The surface that the binder covered on ATP synthase subunit delta, from Chloroflexota, had two parts: a hydrophobic patch beside an exposed strand edge, and a face formed by helices nearer the N-terminus.

Target sequence: MALGRSGARYAQALFELASQESNYEGWLNELIEVQEVLSNQDFKNLLNHAEVSVEQKHSAVEEAFNDNHQMIKNLVLLLIKNSATDCINDLVENYENLLDIHFGRQRIEVTTAVALDAAQITSMTEVVRQIVDKEVVLDSHVDESIIGGVVIRIGDQLLDGSIKTQLNDMRKAIKSGVI

Starting binder, a 67-residue minibinder: SLSPEEREKQRKQLFEIAKKLLLLLGEDEEDAEILAAHPENFKTYPPEEFSDEELEEAARQIRDGPN

A model of the two together, with the target as the first chain:
């Protein structure tokens, strides 16, 4: 049992529970709130601190998430018990993917060296929509280290069409030919 | 778990998307094709699969909370 699988497993279980209450999007909003609170390193350190009692951790969770659904609070407590609060980002990402699949949306993550402007995002979203024939959610990321080109993640596939990777592949080919 | 034919269709679709996005970023057509076509740049991350029993136990833990 790998800790990395905990986020995906809980996301799938939580999504099934959300379907029983017909409130997928409401629970996503709550998960995003949880993610924001748990991303604060001081809060994470407090909840994981060995000298903080279980009752103090439960009180902190109830105070921070008072207005949240009880199952969301229970999830936070389970992550704390299992020392797995670091998996919250994977949990939210997995839940978002399930939501997109359920509603017939195609999520695409696009990484570029320079931030895309709104017109570029609109044009790219339409291009992808024409090819996949689905509603598209485009997540734009910036990573200056790729130099240029694009890295694309769609579904379970990734294509690294970056200049960085092209240069690295050329460097490897030269070294292999020189042995 | 996709069949080899479905995997190839997905790969071709990803290639077409990458090429068109590179053109929108200002690459010329030849450079876009070279960047998108490099076979070692494709990676697949299959979704994690869980048994019904694993998912039911996780759901029970969420409903009941930690004991």
């Amino acid at each position: 049992m790998a800790l990395g699988r905990s986020g995906a497993r809980y996301a799938q279980a939580l999504f099934e529970l959300a379907s029983q209450e017909s409130n997928y999007e409401g629970w996503l909003n709550e998960l995003i709130e949880v993610q924001e609170v748990l991303s604060n390193q001081d809060f994470k350190n407090l909840l994981n601190h060995a000298e903080v009692s279980v009752e103090q951790k439960h009180s902190a969770v109830e105070e921070a998430f008072n207005d949240n659904h009880q199952m969301i609070k229970n999830l936070v407590l389970l992550l704390i018990k299992n020392s797995a609060t670091d998996c919250i980002n994977d949990l939210v990402e997995n839940y978002e993917n399930l939501l997109d699949i359920h509603f017939g949306r195609q999520r695409i993550e696009v990484t570029t060296a320079v931030a895309l402007d709104a017109a570029q995002i609109t044009s790219m979203t339409e291009v992808v929509r024409q090819i996949v024939d689905k509603e598209v959610v485009l997540d734009s990321h910036v990573d200056e280290s790729i130099i240029g080109g694009v890295v694309i993640r769609i579904g379970d596939q990734l294509l690294d069409g970056s200049i960085k990777t092209q240069l690295n592949d050329m460097r490897k080919a030269i070294k292999s030919g020189v042995i | 778990s996709l069949s080899p034919e479905e995997r190839e269709k997905q790969r071709k679709q990803l290639f077409e998307i990458a090429k068109k996005l590179l053109l929108l970023l200002g690459e010329d057509e030849e450079d876009a094709e070279i960047l998108a076509a490099h076979p070692e740049n494709f990676k697949t991350y299959p979704p994690e699969e869980f048994s019904d029993e694993e998912l039911e136990e996780a759901a029970r833990q969420i409903r009941d909370g930690p004991n």

The binder's first helix lay against target Met124, Val128, Ile131 and Ile152. Its short strand and flanking loops made backbone hydrogen bonds to target Asp156, Leu158 and Asp160, while its third helix met target Tyr10, Leu17 and Met71. All structures and outcomes here were computed from predicted interfaces, and none was measured.

## Design 1: positions 11 and 16

With isoleucine in place of Arg11 and glutamine in place of Glu16, the predicted strength of binding persisted. Binder Arg11 had only grazed target Gln157, and isoleucine found no lasting partner. Glutamine rested against target Ile131 as glutamate had, suggesting that this contact needed no charge. The starting design remained the running best.

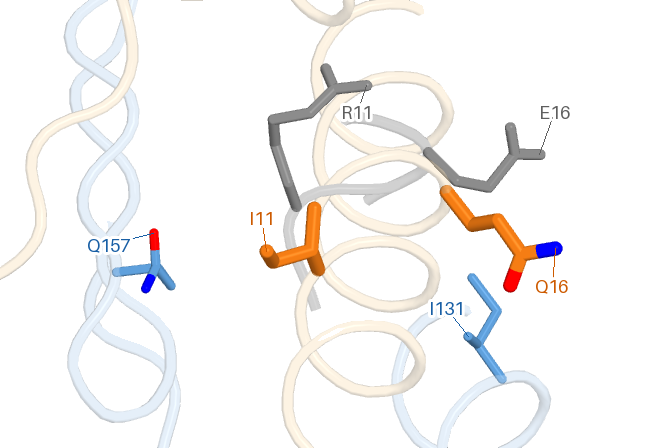
Isoleucine in place of Arg11 and glutamine in place of Glu16, near target Gln157 and Ile131, with old side chains gray, new ones orange and target residues blue. Dashes in these pictures mark polar contacts in a single prediction; the discussion ignores those that don't recur across predictions.

## Design 2: position 66

The call for asparagine in place of Pro66 was that predicted binding stayed flat. The binder's loop proline had leaned on target Leu77 and Leu78, whereas asparagine only brushed target His58 and Lys81. That hydrophobic contact near the chain's end apparently mattered little. Proline stayed.

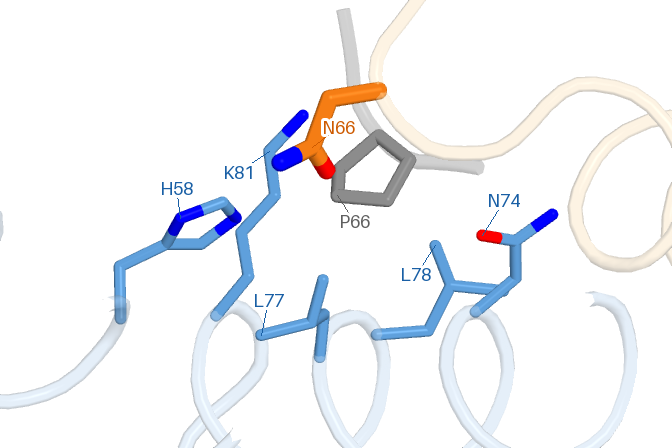
Asparagine in place of Pro66, with target His58, Leu77, Leu78 and Lys81.

## Design 3: positions 22 and 62

For glutamine in place of Leu22 and phenylalanine in place of Ile62, the computed verdict was neutral. In the binder's first helix, glutamine kept target Val150 but lost Gly149. In the third, phenylalanine retained isoleucine's contacts and also reached target Leu75 and Leu78. A gain may have offset a loss, or both may have been minor. Neither substitution was kept.

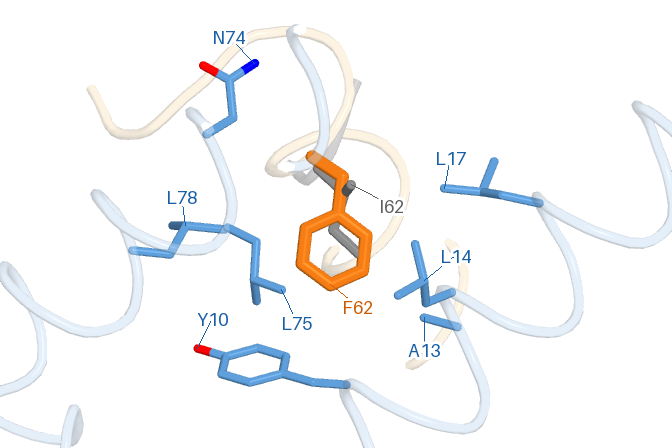
Phenylalanine in place of Ile62, among target Tyr10, Leu14, Leu17, Leu75 and Leu78.

## Design 4: positions 27 and 44

The variant with tyrosine in place of both Glu27 and Thr44 was compared with the running best, and its predicted binding was better. Binder Glu27, in a loop, had lacked a steady partner; tyrosine lay against target Gly149 and hydrogen-bonded to its backbone. On the binder's strand, Tyr44 settled against target Asp156, which threonine had only skimmed, although binder Arg7 lost its salt bridge to that aspartate.

The larger rings plausibly covered more surface, but the credit could not be divided between them. This design became the running best.

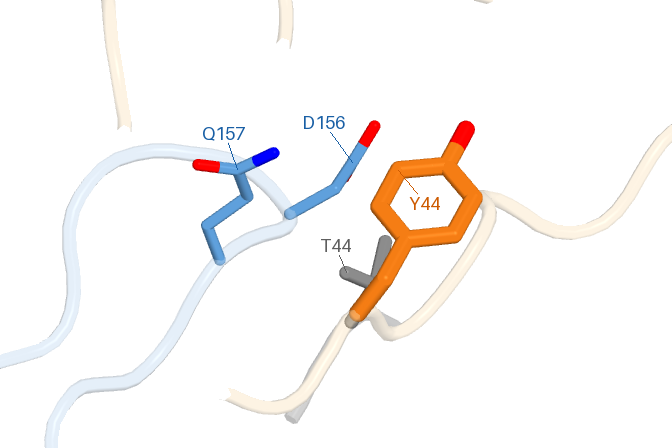
Tyrosine in place of Thr44, beside target Asp156 and Gln157.

## Design 5: position 47

With aspartate in place of Pro47, the modelled strength of binding held. The binder's proline had touched target Asp156, so the substitution brought negative charges together. Exposure of this loop to water may have softened the repulsion. Aspartate was not adopted.

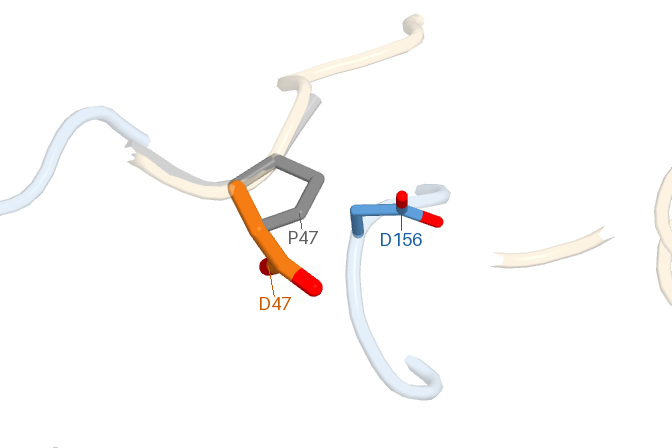
Aspartate in place of Pro47, near target Asp156.

## Design 6: position 48

For aspartate in place of Glu48, the prediction was level binding. Both acids lay against target Arg5, suggesting that this binder loop could accommodate a shorter side chain of the same charge. Glutamate stayed.

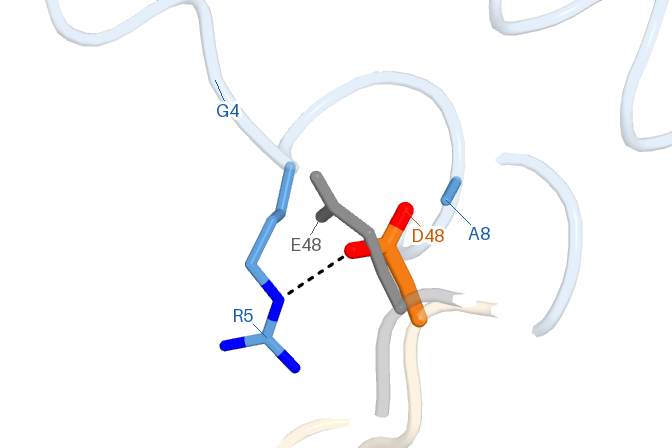
Aspartate in place of Glu48, with target Gly4, Arg5 and Ala8.

## Design 7: position 17

Tyrosine in place of Ile17 drew an unfavorable predicted verdict. From the binder's first helix, isoleucine had nestled against target Val128 and Ile131. Tyrosine kept Ile131 and reached Val132 and Ile154 but left Val128, and binder Glu16 lost touch with target Ile131. A long ring with a polar tip probably fitted this hydrophobic site less well than a compact, branched side chain. Isoleucine was retained.

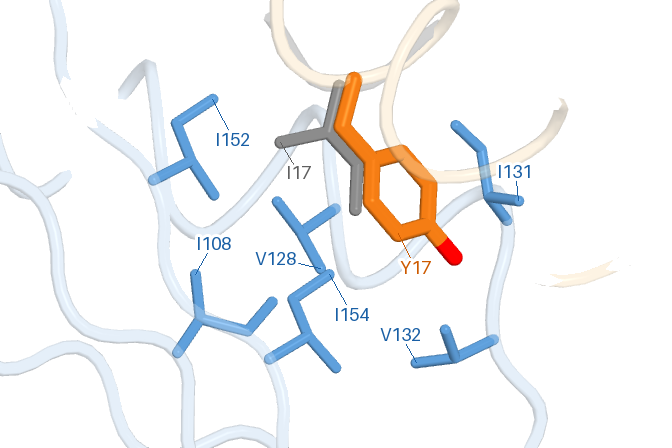
Tyrosine in place of Ile17, among target Val128, Ile131, Val132 and Ile154.

## Design 8: positions 13 and 21

Set against the running best, the variant with histidine in place of Gln13 and proline in place of Leu21 was predicted to bind worse. Histidine preserved the contact with target Ile131. Proline still met target Met124 and Ile152 but fell short of Val110, and binder Leu14 lost target Ile152 and Ile154.

Proline lacks the backbone amide hydrogen that a helix needs, so distortion of the binder's first helix was the likelier cause, though neither substitution was tried alone. Both were dropped.

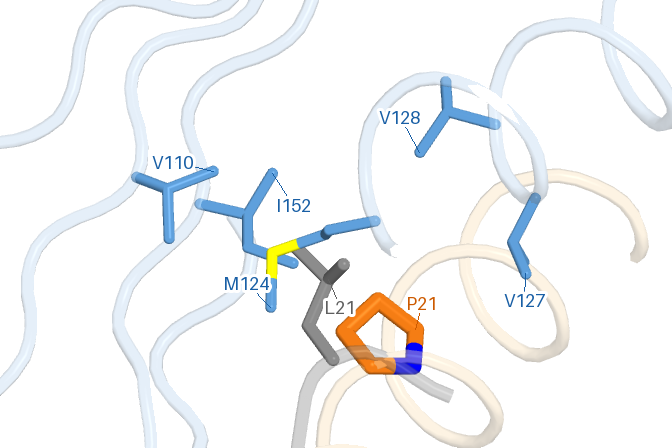
Proline in place of Leu21, with target Val110, Met124 and Ile152.

## Design 9: position 42

With tryptophan in place of Phe42, the predicted strength of binding grew. On the binder's strand, phenylalanine had contacted only target Leu159, whereas tryptophan also spanned Ile154, Gln157 and Leu158.

The neighboring contacts shifted: binder Leu14 gave up target Ile152 and Leu159, while binder Ile17, Leu21 and Leu22 gained target Ile154, Val128 and Ile152, respectively. The broad indole ring probably filled the space between the binder's helix and the target's strands more completely. This design became the running best.

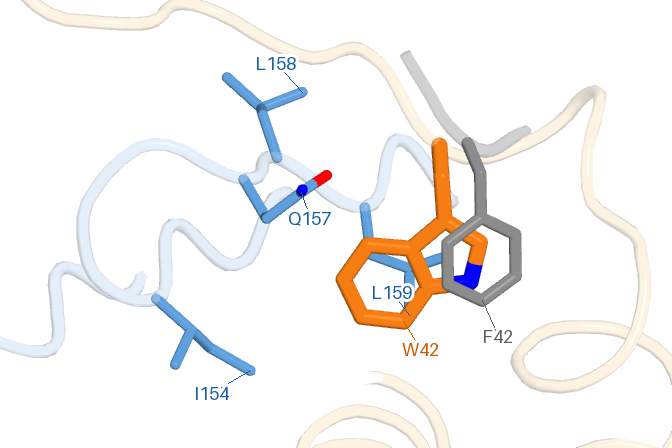
Tryptophan in place of Phe42, against target Ile154, Gln157, Leu158 and Leu159.

## Design 10: position 45

The call for glutamate in place of Tyr45 was no real change in predicted binding. This binder loop residue kept its backbone hydrogen bond to target Asp156 and its contact with Leu158, and added a salt bridge to Arg153. Exposed salt bridges often barely repay the cost of shedding water, which may explain the result. Tyrosine stayed.

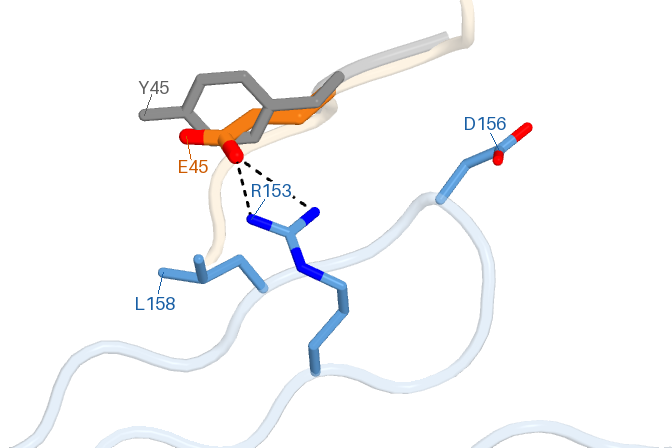
Glutamate in place of Tyr45, with target Arg153, Asp156 and Leu158.

## Design 11: position 38

For asparagine in place of His38, the modelled verdict was neutral. The binder's loop histidine had hydrogen-bonded to target Asp169 at the start but had no stable partner in the running best. Asparagine found none either, and was not kept.

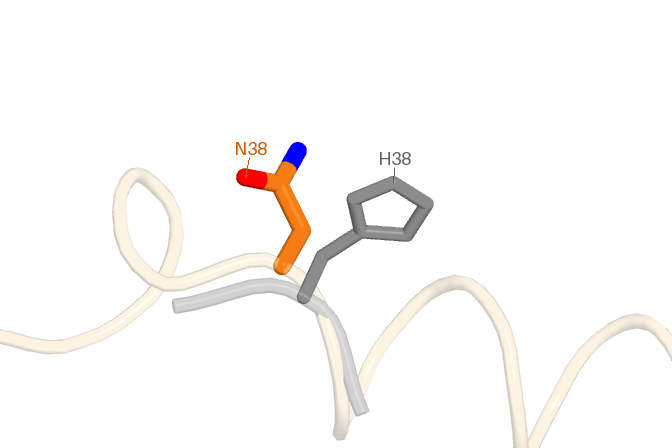
Asparagine in place of His38, with no target residue close enough to be drawn.

## Design 12: positions 15 and 45

The variant with tyrosine in place of Phe15 and glutamate in place of Tyr45 was predicted to bind about as well as the running best. Neither ring at binder position 15 engaged the target consistently, and glutamate again paired with target Arg153. The added hydroxyl apparently offered the interface nothing. Neither substitution was carried forward.

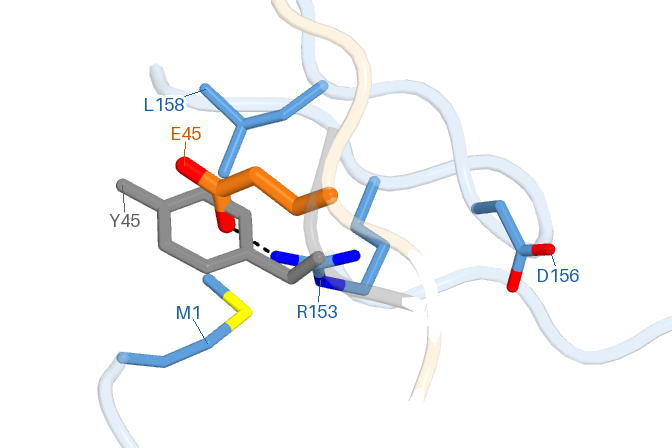
Glutamate in place of Tyr45, near target Met1, Arg153, Asp156 and Leu158.

## Design 13: positions 14 and 45

With valine in place of Leu14 and glutamate in place of Tyr45, the computed strength of binding was maintained. Valine still reached target Ile154 and Gln157, so a smaller hydrophobic residue seemed sufficient at this point in the binder's helix. Glutamate formed its salt bridge to target Arg153 but lost Leu158. The running best stood.

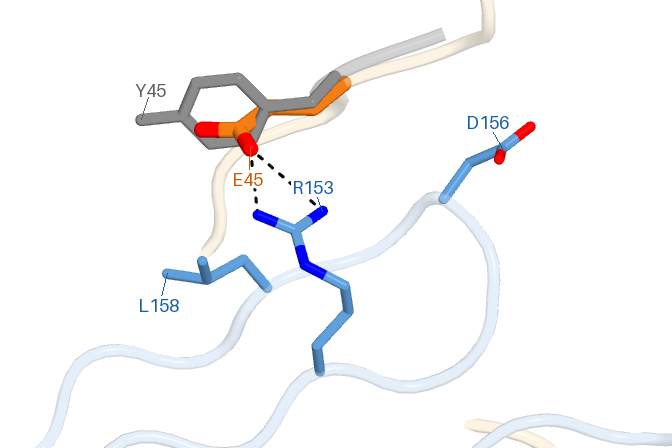
Glutamate in place of Tyr45, beside target Arg153, Asp156 and Leu158.

## Design 14: positions 48 and 65

For aspartate in place of Glu48 and tyrosine in place of Gly65, predicted binding was flat. Aspartate preserved the salt bridge to target Arg5. Where the binder's loop glycine had made only glancing contact, tyrosine lay across target Asn74, Leu77 and Leu78 and hydrogen-bonded to His58. However, binder Ala58, Gln61 and Ile62 all lost target Tyr10, possibly cancelling that gain. Neither substitution was kept.

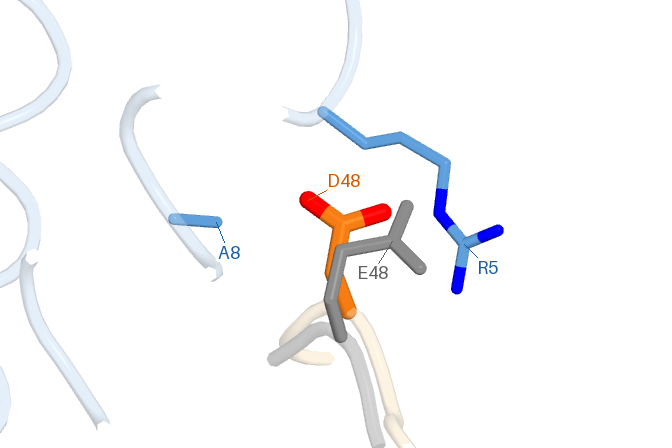
Aspartate in place of Glu48, with target Arg5 and Ala8.

## Design 15: positions 44 and 59

Asparagine in place of Tyr44, together with valine in place of Ala59, received a neutral predicted verdict. Asparagine gave up target Asp156 but hydrogen-bonded to Gln157. In the binder's third helix, valine added target Ala13 to the existing contact with Leu17. Both sites appeared to have some latitude, and the running best was unchanged.

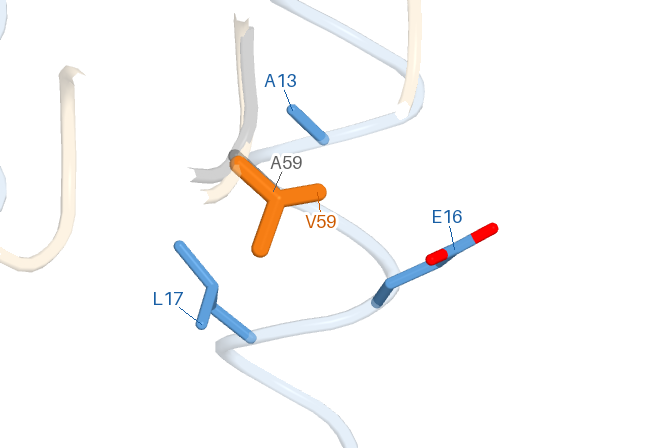
Valine in place of Ala59, near target Ala13, Glu16 and Leu17.

## Design 16: position 27

The variant with leucine in place of Tyr27 was judged equivalent to the running best in modelled binding. The binder's tyrosine now rested on target Val150, while leucine made no sustained contact. The ring therefore seemed dispensable in this background, although it stayed.

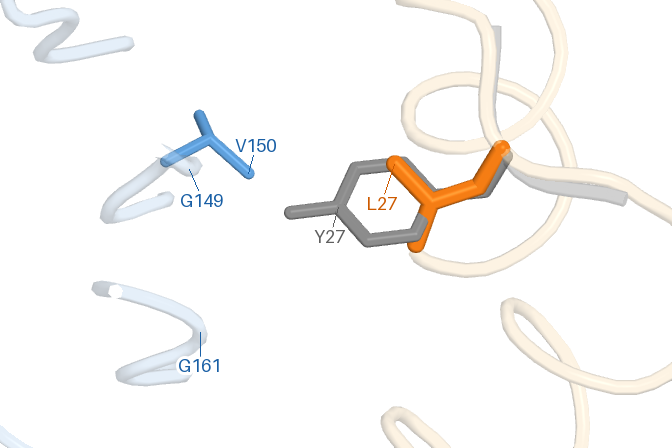
Leucine in place of Tyr27, with target Gly149, Val150 and Gly161.

## Design 17: position 44

With glutamate in place of Tyr44, the expected strength of binding persisted. Glutamate kept the contact with target Gln157 and brought a like charge near Asp156 without evident penalty. Neither tyrosine from design 4 thus appeared individually essential once binder Trp42 was present, and the contacts left the source of that earlier gain unresolved. Glutamate was not adopted.

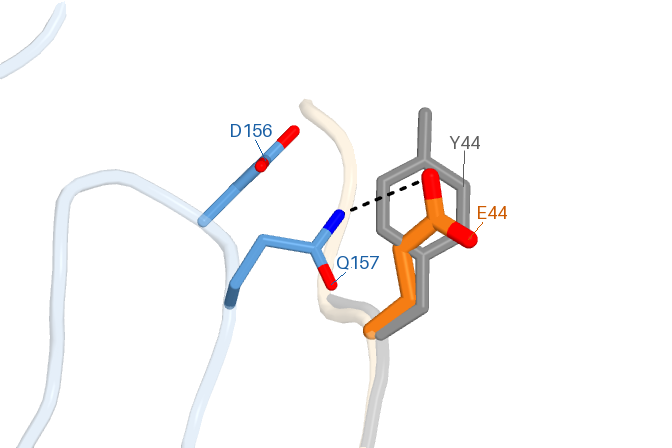
Glutamate in place of Tyr44, beside target Asp156 and Gln157.

## What the target wanted

The overall best was design 9, carrying Tyr27, Trp42 and Tyr44. Its predicted binding was far better than the starting design's, and its interface was modelled with confidence.

Final binder: SLSPEEREKQRKQLFEIAKKLLLLLGYDEEDAEILAAHPENWKYYPPEEFSDEELEEAARQIRDGPN

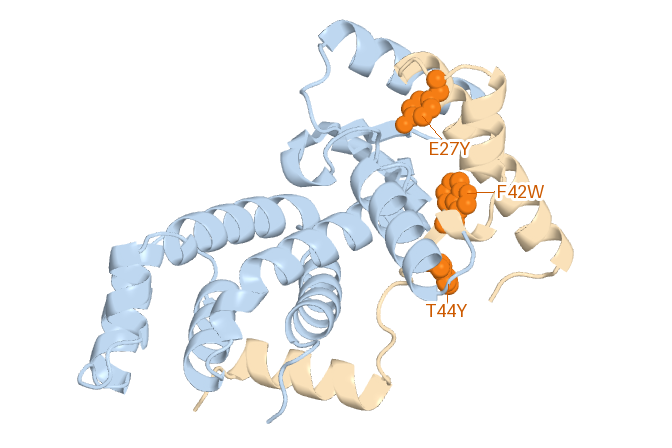
The final complex, with the target pale blue, the binder pale orange and the side chains that differed from the start as orange spheres.

Most clearly, the predictions favored a large aromatic residue, tryptophan, at binder position 42, spanning target Ile154 and Gln157 through Leu159. They also favored an intact first helix with aliphatic side chains, notably Ile17 and Leu21, facing target Met124, Val128 and Ile152. Tyrosines at binder positions 27 and 44 helped when introduced together, though each could later be replaced.

The best model also retained backbone hydrogen bonds from binder positions 41, 43 and 45 to the target's strand edge, hydrophobic Phe50 and Ile62 against the target's helical face, and an acid at position 48 beside target Arg5. Extra peripheral salt bridges or hydrogen bonds brought no clear predicted benefit. The substitutions to avoid were tyrosine at binder position 17 and, probably, proline within the first helix.